# A minibinder on the helices of a rubrerythrin domain

Our starting design was a 63-residue minibinder set against a helical face of its target, a rubrerythrin diiron-binding domain-containing protein from Alkaliphilus oremlandii.

Target sequence: MYTILDLLDKFIDIEEHSYRIYDNIVKTEAVPQAIKAMASVLTREEIRHVRIYKDLKKELEGKDDLAIDFELYDTAHKIVSDFKRRMIHIKIENIDDLLKYTLNFEKDNLAMVIRIQGILVRTLEDEHTKPYVALSKLIEEEKGHIENIEKFID

Starting design: KYSNAELAKIFLAMYAPSMTPEDLAYFTKQVDRAEAKSSPDDSEAKVIEFFKAFDDWLDKYPQ

Backbone model:
Amino acid sequence: MYTILDLLDKFIDIEEHSYRIYDNIVKTEAVPQAIKAMASVLTREEIRHVRIYKDLKKELEGKDDLAIDFELYDTAHKIVSDFKRRMIHIKIENIDDLLKYTLNFEKDNLAMVIRIQGILVRTLEDEHTKPYVALSKLIEEEKGHIENIEKFID
Amino acid sequence: KYSNAELAKIFLAMYAPSMTPEDLAYFTKQVDRAEAKSSPDDSEAKVIEFFKAFDDWLDKYPQ
């Protein structure tokens, strides 16, 4: 049976893959230095997100009744699979490519984090726990990032 | 198509709600300096400075 911990593993996997994409940009000599500098900032964000998910896993270890629906797990699995497949062919050669990638990633990630938080609220019955508060901050950050990126794209 | 300075503006906008007024003023000034450069090479140099300072700021202010 699948649990919240299995979902968090999927999200850690996604964040680590995204980290590798940005890190590869930083390490590619042909990429313009400004794009490398931007990618470096984004690697720091991915590391922070992984820490948030790992801390949440640690907080939830040993707790009962963390089960989730197969449909939710299957959705997360498909998102991870689609993300990994797209990464094989991704080329980030300019600012527009970087913004499109970042926006699409943040939108998918936000949708899944909101689902995790909803499950967490029902499971822990407490909106004041350290992991719940951390997820709330992450959700607000991602919403703000998406809104601001979309203003510039439009 | 976005210039390097425009991308710095986007990143600033993404994090502005999390900044103190002092930090926001500082980074806004750096973006303005990058936009004021007439040479693409000079503008890129200022953008690189912006992101290095931004990286240091992000390290100090976990969100």

Near the binder's N-terminus, Y2 and the helix 1 residues L7, I10, F11 and M14 covered a hydrophobic patch that included the target's M38, L99, I149 and F152. Binder Y15 hydrogen-bonded to target E45. Binder helix 3 ran along the target from Q33 to R44, with F51, F54 and L58 around target V41, and D55 and D59 forming salt bridges to target R44.

Every structure and every effect on binding you will see was computed, and none was measured.

## Helix 3 and the target's arginines

When D59L was applied to the binder, predicted binding stayed about flat. Leucine gave up the salt bridge to target R44 but still lay against it, and binder L58 reached that arginine too. Arginine has a long aliphatic stem, so nonpolar contact may have made up for the lost charge pair. The starting design stayed in place.

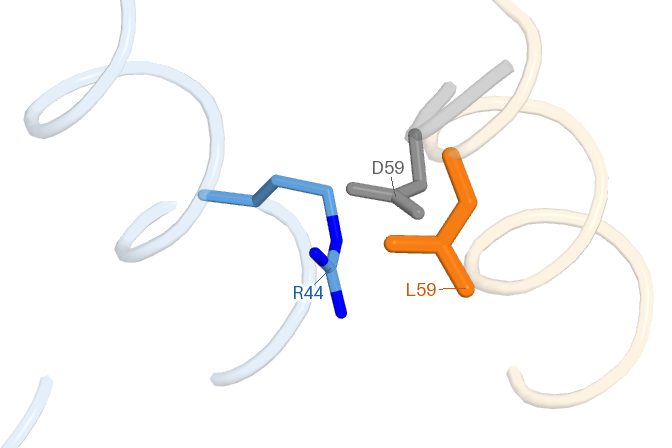
D59L beside target R44, with the old side chain in gray, the new one in orange and target residues in blue. Each close-up shows one of several predicted models, with close polar atoms joined by dashes; the text counts only contacts that most of the models share.

The binder bearing F54L/P62L was predicted to engage the target more tightly than the starting design. L54 kept phenylalanine's contact with target V41. Where proline had only grazed target R48, L62 rested against target R44 and R48, and its backbone hydrogen-bonded to target R51. Binder D55 also gained a hydrogen bond to target S40, and L58 met target R44. We could not divide the credit between the substitutions, and both were carried forward.

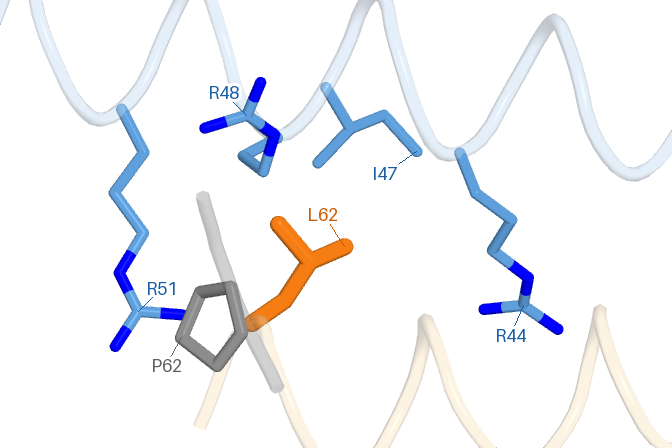
P62L with target R44, I47, R48 and R51, the old binder laid onto the new pose.

Here's what L58D did to this binder: it sharply lowered predicted affinity. Leucine had leaned on target R44, and with aspartate the complex could not be placed reliably. An acid near an arginine sounds attractive, but this spot, also close to target V41, probably needed nonpolar bulk.

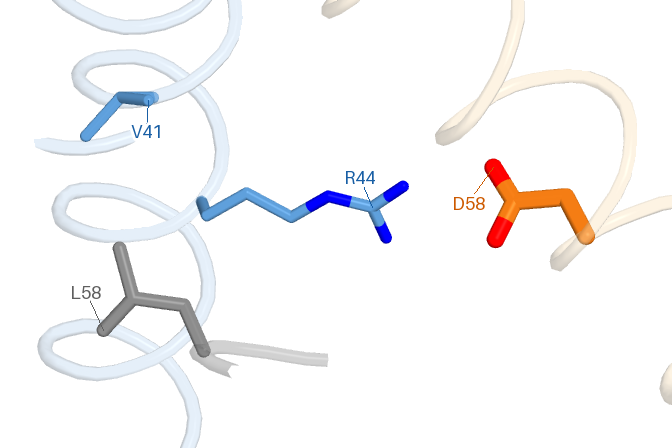
L58D near target V41 and R44, the variant laid onto the earlier design's pose.

The D59I variant showed essentially unchanged computed binding and was not kept. Like leucine before it, isoleucine touched target R44 without a salt bridge, again suggesting that this charge pair was replaceable.

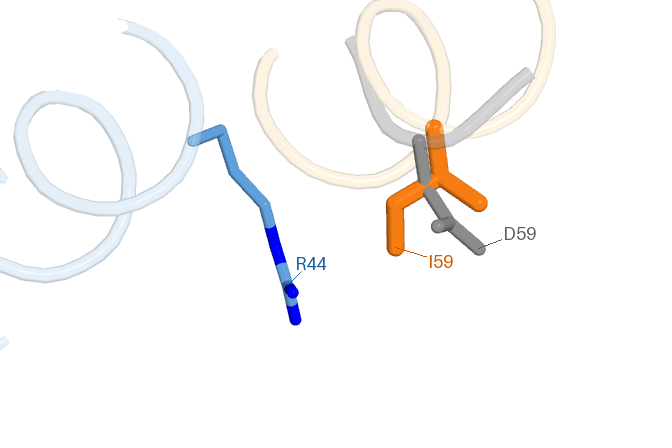
D59I beside target R44.

The E44R/D59P variant's predicted binding underperformed the best design so far. Binder E44 had only brushed target A34, while D59 had paired with target R44. The variant gave no trustworthy arrangement to inspect. Since position 59 had tolerated losing its charge, proline's disruption of the helix was a plausible cause, but the charge reversal at binder position 44 could also have contributed.

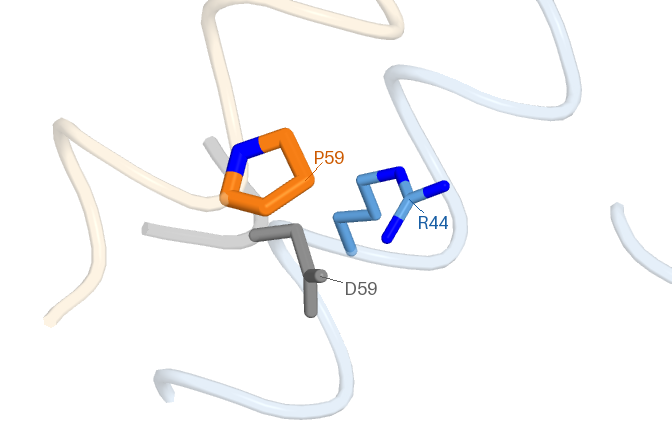
D59P beside target R44.

## The hydrophobic patch and its edges

With A13L/F51Y applied, modelled binding held roughly level, and neither substitution was retained. L13 still touched target N148 but lost alanine's backbone hydrogen bond to it. Y51 kept phenylalanine's contacts with target A37 and M38 and added V41, while binder M14 lost target I149. Both substitutions may have been harmless, or their effects may have cancelled.

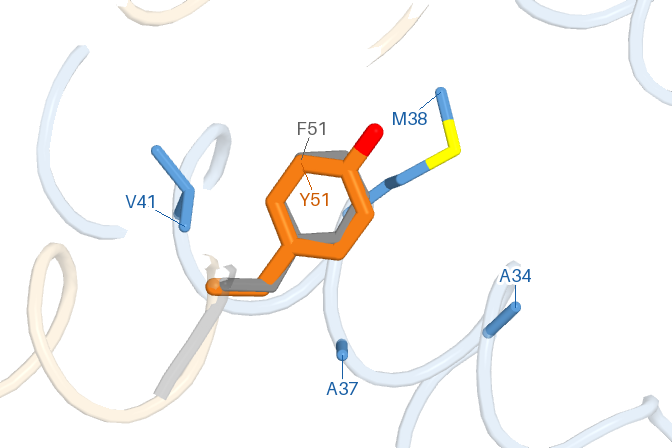
F51Y among target A34, A37, M38 and V41.

The binder bearing F51I was expected to hold the target less tightly than the best design so far. Phenylalanine had covered target A37 and M38, and isoleucine left the binder's placement uncertain. Together with the tyrosine variant, this suggested that a broad ring suited the site better than a shorter, branched side chain.

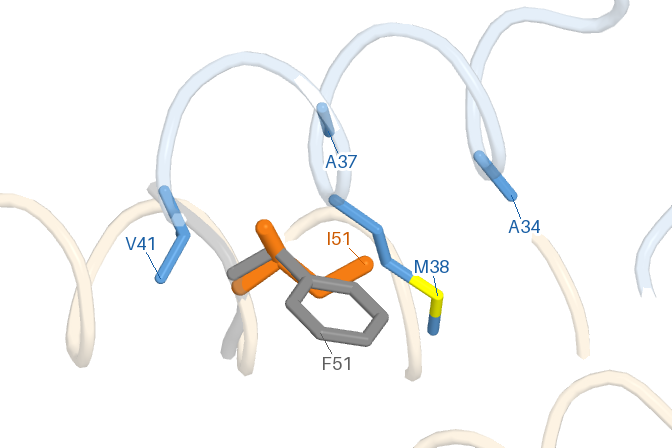
F51I among target A34, A37, M38 and V41.

Y2F left predicted affinity about where it was, so tyrosine stayed. The hydrogen bond to the backbone of target F152 disappeared, but the ring still met target L99 and F152 and also reached I153. The binder's backbone picked up a hydrogen bond to target D96. The hydroxyl appeared dispensable here.

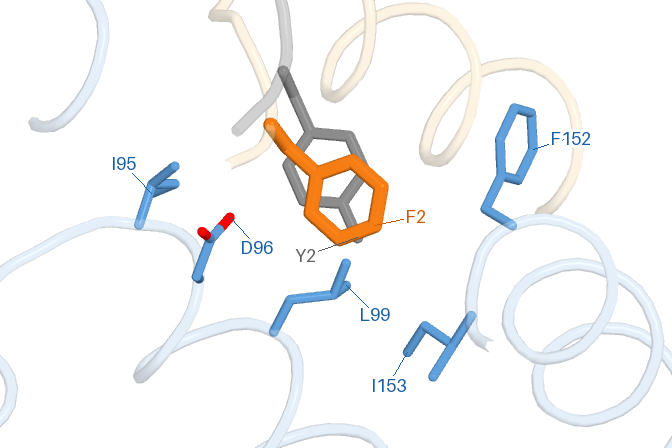
Y2F with target I95, D96, L99, F152 and I153.

## Around the target's S40 and N148

The D55I variant showed about the same predicted binding and was set aside. Aspartate had hydrogen-bonded to target S40 and formed a salt bridge with R44, whereas isoleucine nestled against target S40 and V41. Binder M14 lost contact with target I149, and D59 lay less closely against target R44. The new nonpolar contact apparently offset these losses.

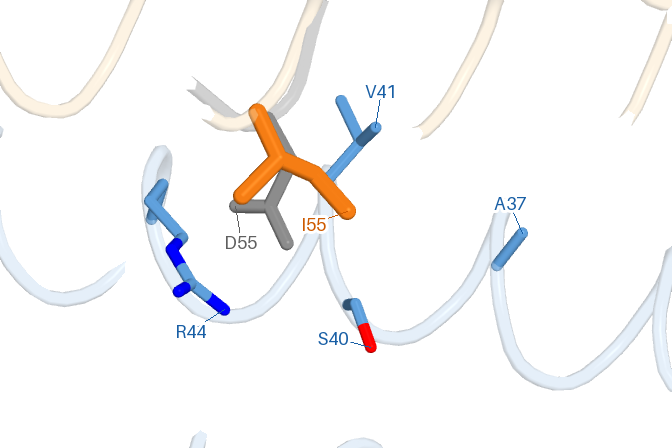
D55I with target A37, S40, V41 and R44.

In the calculations, the A13G variant outperformed the best design so far and took its place. Alanine had touched target N148 and hydrogen-bonded to it through the backbone, while glycine scarcely reached it. The contacts did not explain the gain, particularly as glycine usually destabilizes a helix.

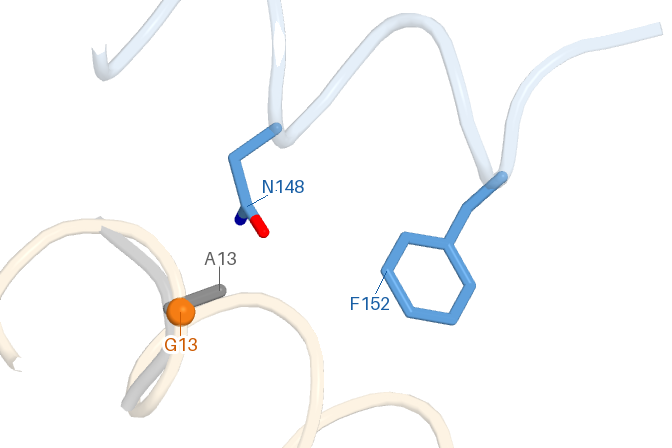
A13G near target N148 and F152.

When D55L was applied, predicted binding went down. Leucine touched target S40, V41 and R44 but gave up aspartate's hydrogen bond and salt bridge, and binder D59 again lay less closely against target R44. Isoleucine had lost the same polar bonds without penalty, so their loss alone was not an explanation. Side-chain shape may have mattered, or the glycine now at binder position 13.

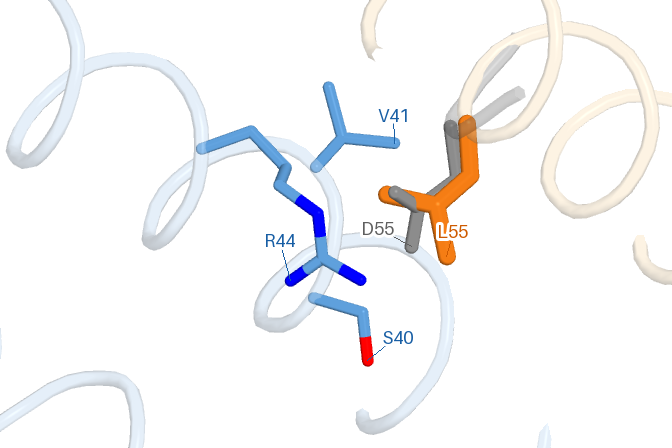
D55L with target S40, V41 and R44.

## The end of helix 1

The binder bearing Y15P was modelled as engaging the target far less tightly than the best design so far. Tyrosine had lain across target V41 and E45, and proline hardly reached E45. The binder shifted on the target, and its M14 lost a backbone hydrogen bond to target H145. Removing the large side chain and constraining the backbone could both have hurt.

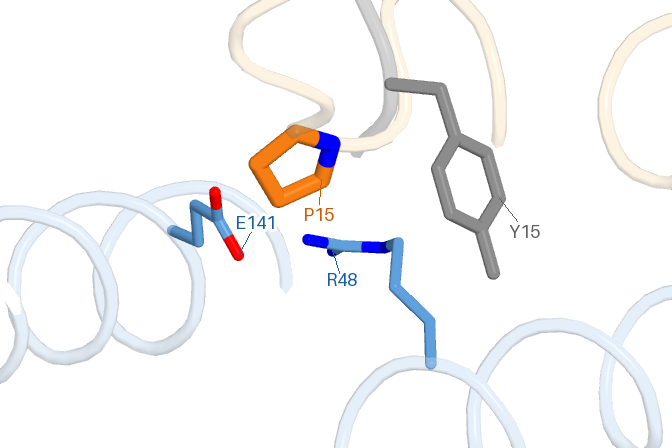
Y15P with target R48 and E141, the old binder laid onto the new pose.

## The C-terminus and the target's R48

Y61N lowered the computed affinity. Tyrosine had rested against target R48, whereas asparagine found no consistent partner, and a new backbone hydrogen bond from binder D55 to target R44 did not compensate. The shorter side chain probably lacked the ring's reach and flat surface.

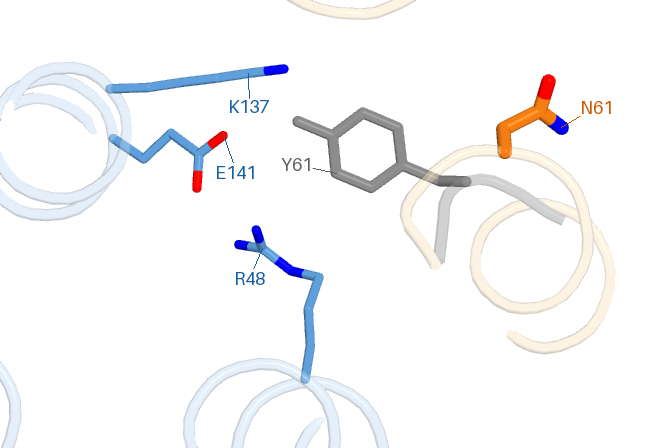
Y61N near target R48, K137 and E141.

The L62D variant showed much better predicted binding and became the best design so far. Leucine had touched target R48 and made a backbone hydrogen bond to target R51. Aspartate lost that bond but stayed against R48 and formed salt bridges with both R48 and target K137, which likely drove the gain. Nearby, binder Y61 reached target K137, L58 met target E45, and D55 moved its close contact from target R44 to V41. Unlike position 58, this loop position seemed well placed to put an acid between positive charges.

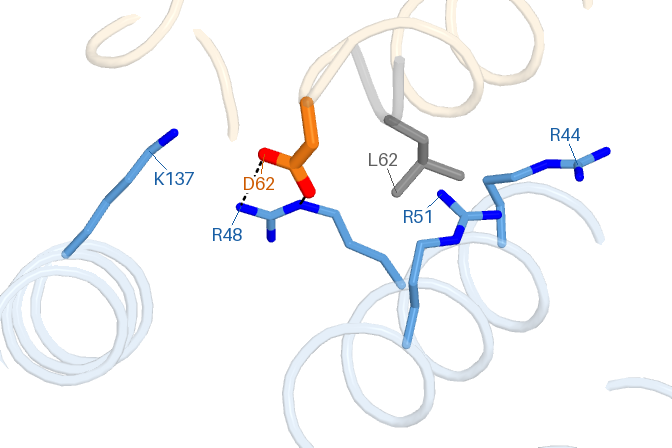
L62D with target R44, R48, R51 and K137.

## The N-terminal loop and helix 1

The Y2T variant's predicted binding fell far below that of the best design so far. Threonine still touched target I95 and L99, and it traded the hydrogen bond to the backbone of target F152 for bonds to target D96. Helix 1 gained some hydrophobic contacts, but binder D55 loosened against target S40 and V41, and L58 lost target R44. Since phenylalanine had been tolerated earlier, the missing ring was the likelier problem.

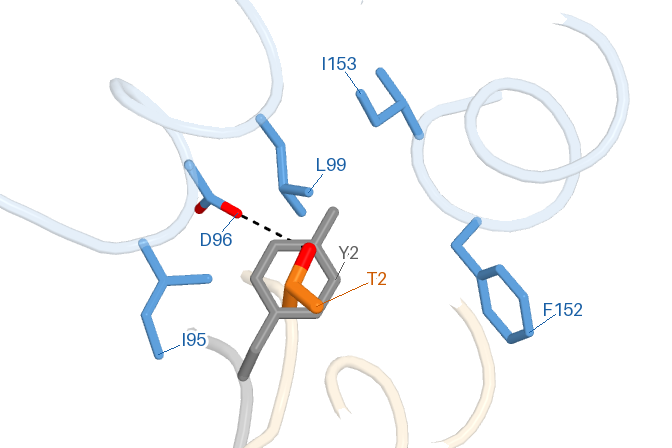
Y2T with target I95, D96, L99, F152 and I153.

With Y15F applied, modelled binding dropped steeply. Phenylalanine kept target V41 but lost target H145. Binder M14 regained its backbone hydrogen bond to H145, while the contacts that D55, L58 and Y61 had gained with L62D disappeared. Only a hydroxyl had been removed, so it may have helped seat the binder. Yet its original hydrogen bond to target E45 was already absent in the best design so far, and the contacts did not fully explain so large a loss.

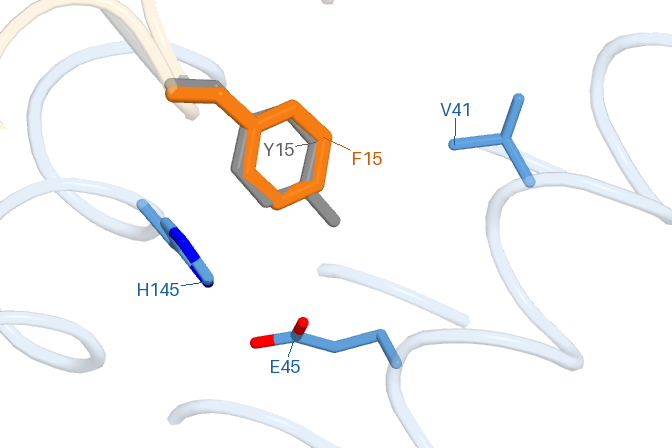
Y15F with target V41, E45 and H145.

## The whole interface

The best design overall carried A13G/F54L/P62D relative to the start, with position 62 changed by way of leucine. It was predicted to bind far better than the starting design, and its interface was modelled with confidence.

Final design: KYSNAELAKIFLGMYAPSMTPEDLAYFTKQVDRAEAKSSPDDSEAKVIEFFKALDDWLDKYDQ

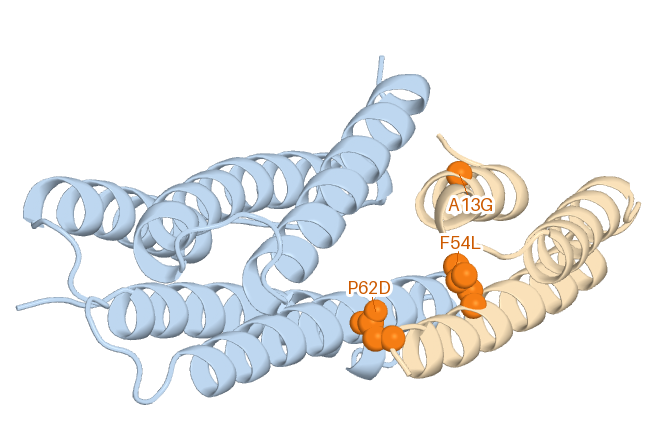
The whole final complex, with the target in pale blue, the binder in pale orange and the side chains that differ from the start as orange spheres.

So what did this target want? The predictions favored a hydrophobic center with polar and charged partners around it. Binder L7, I10, F11 and M14 covered the target's nonpolar patch, though we never varied them. The models favored aromatic rings at binder position 2, near target L99, and position 51, over target A37 and M38. They preferred tyrosine at 15, by target V41 and H145, and at 61, by target R48 and K137. Leucine suited 58, and aspartate at 62 gave the largest single gain, pairing with target R48 and K137.

Glycine was favored over alanine at binder position 13, for unclear reasons, and leucine at 54 was never tested alone. Position 59 accepted aspartate, leucine or isoleucine, while 55 accepted aspartate or isoleucine. The predictions argued against replacing the rings at 2, 51 and 61 with smaller side chains, putting an acid at 58 or leucine at 55, combining E44R with D59P, and exchanging Y15 for proline or even phenylalanine.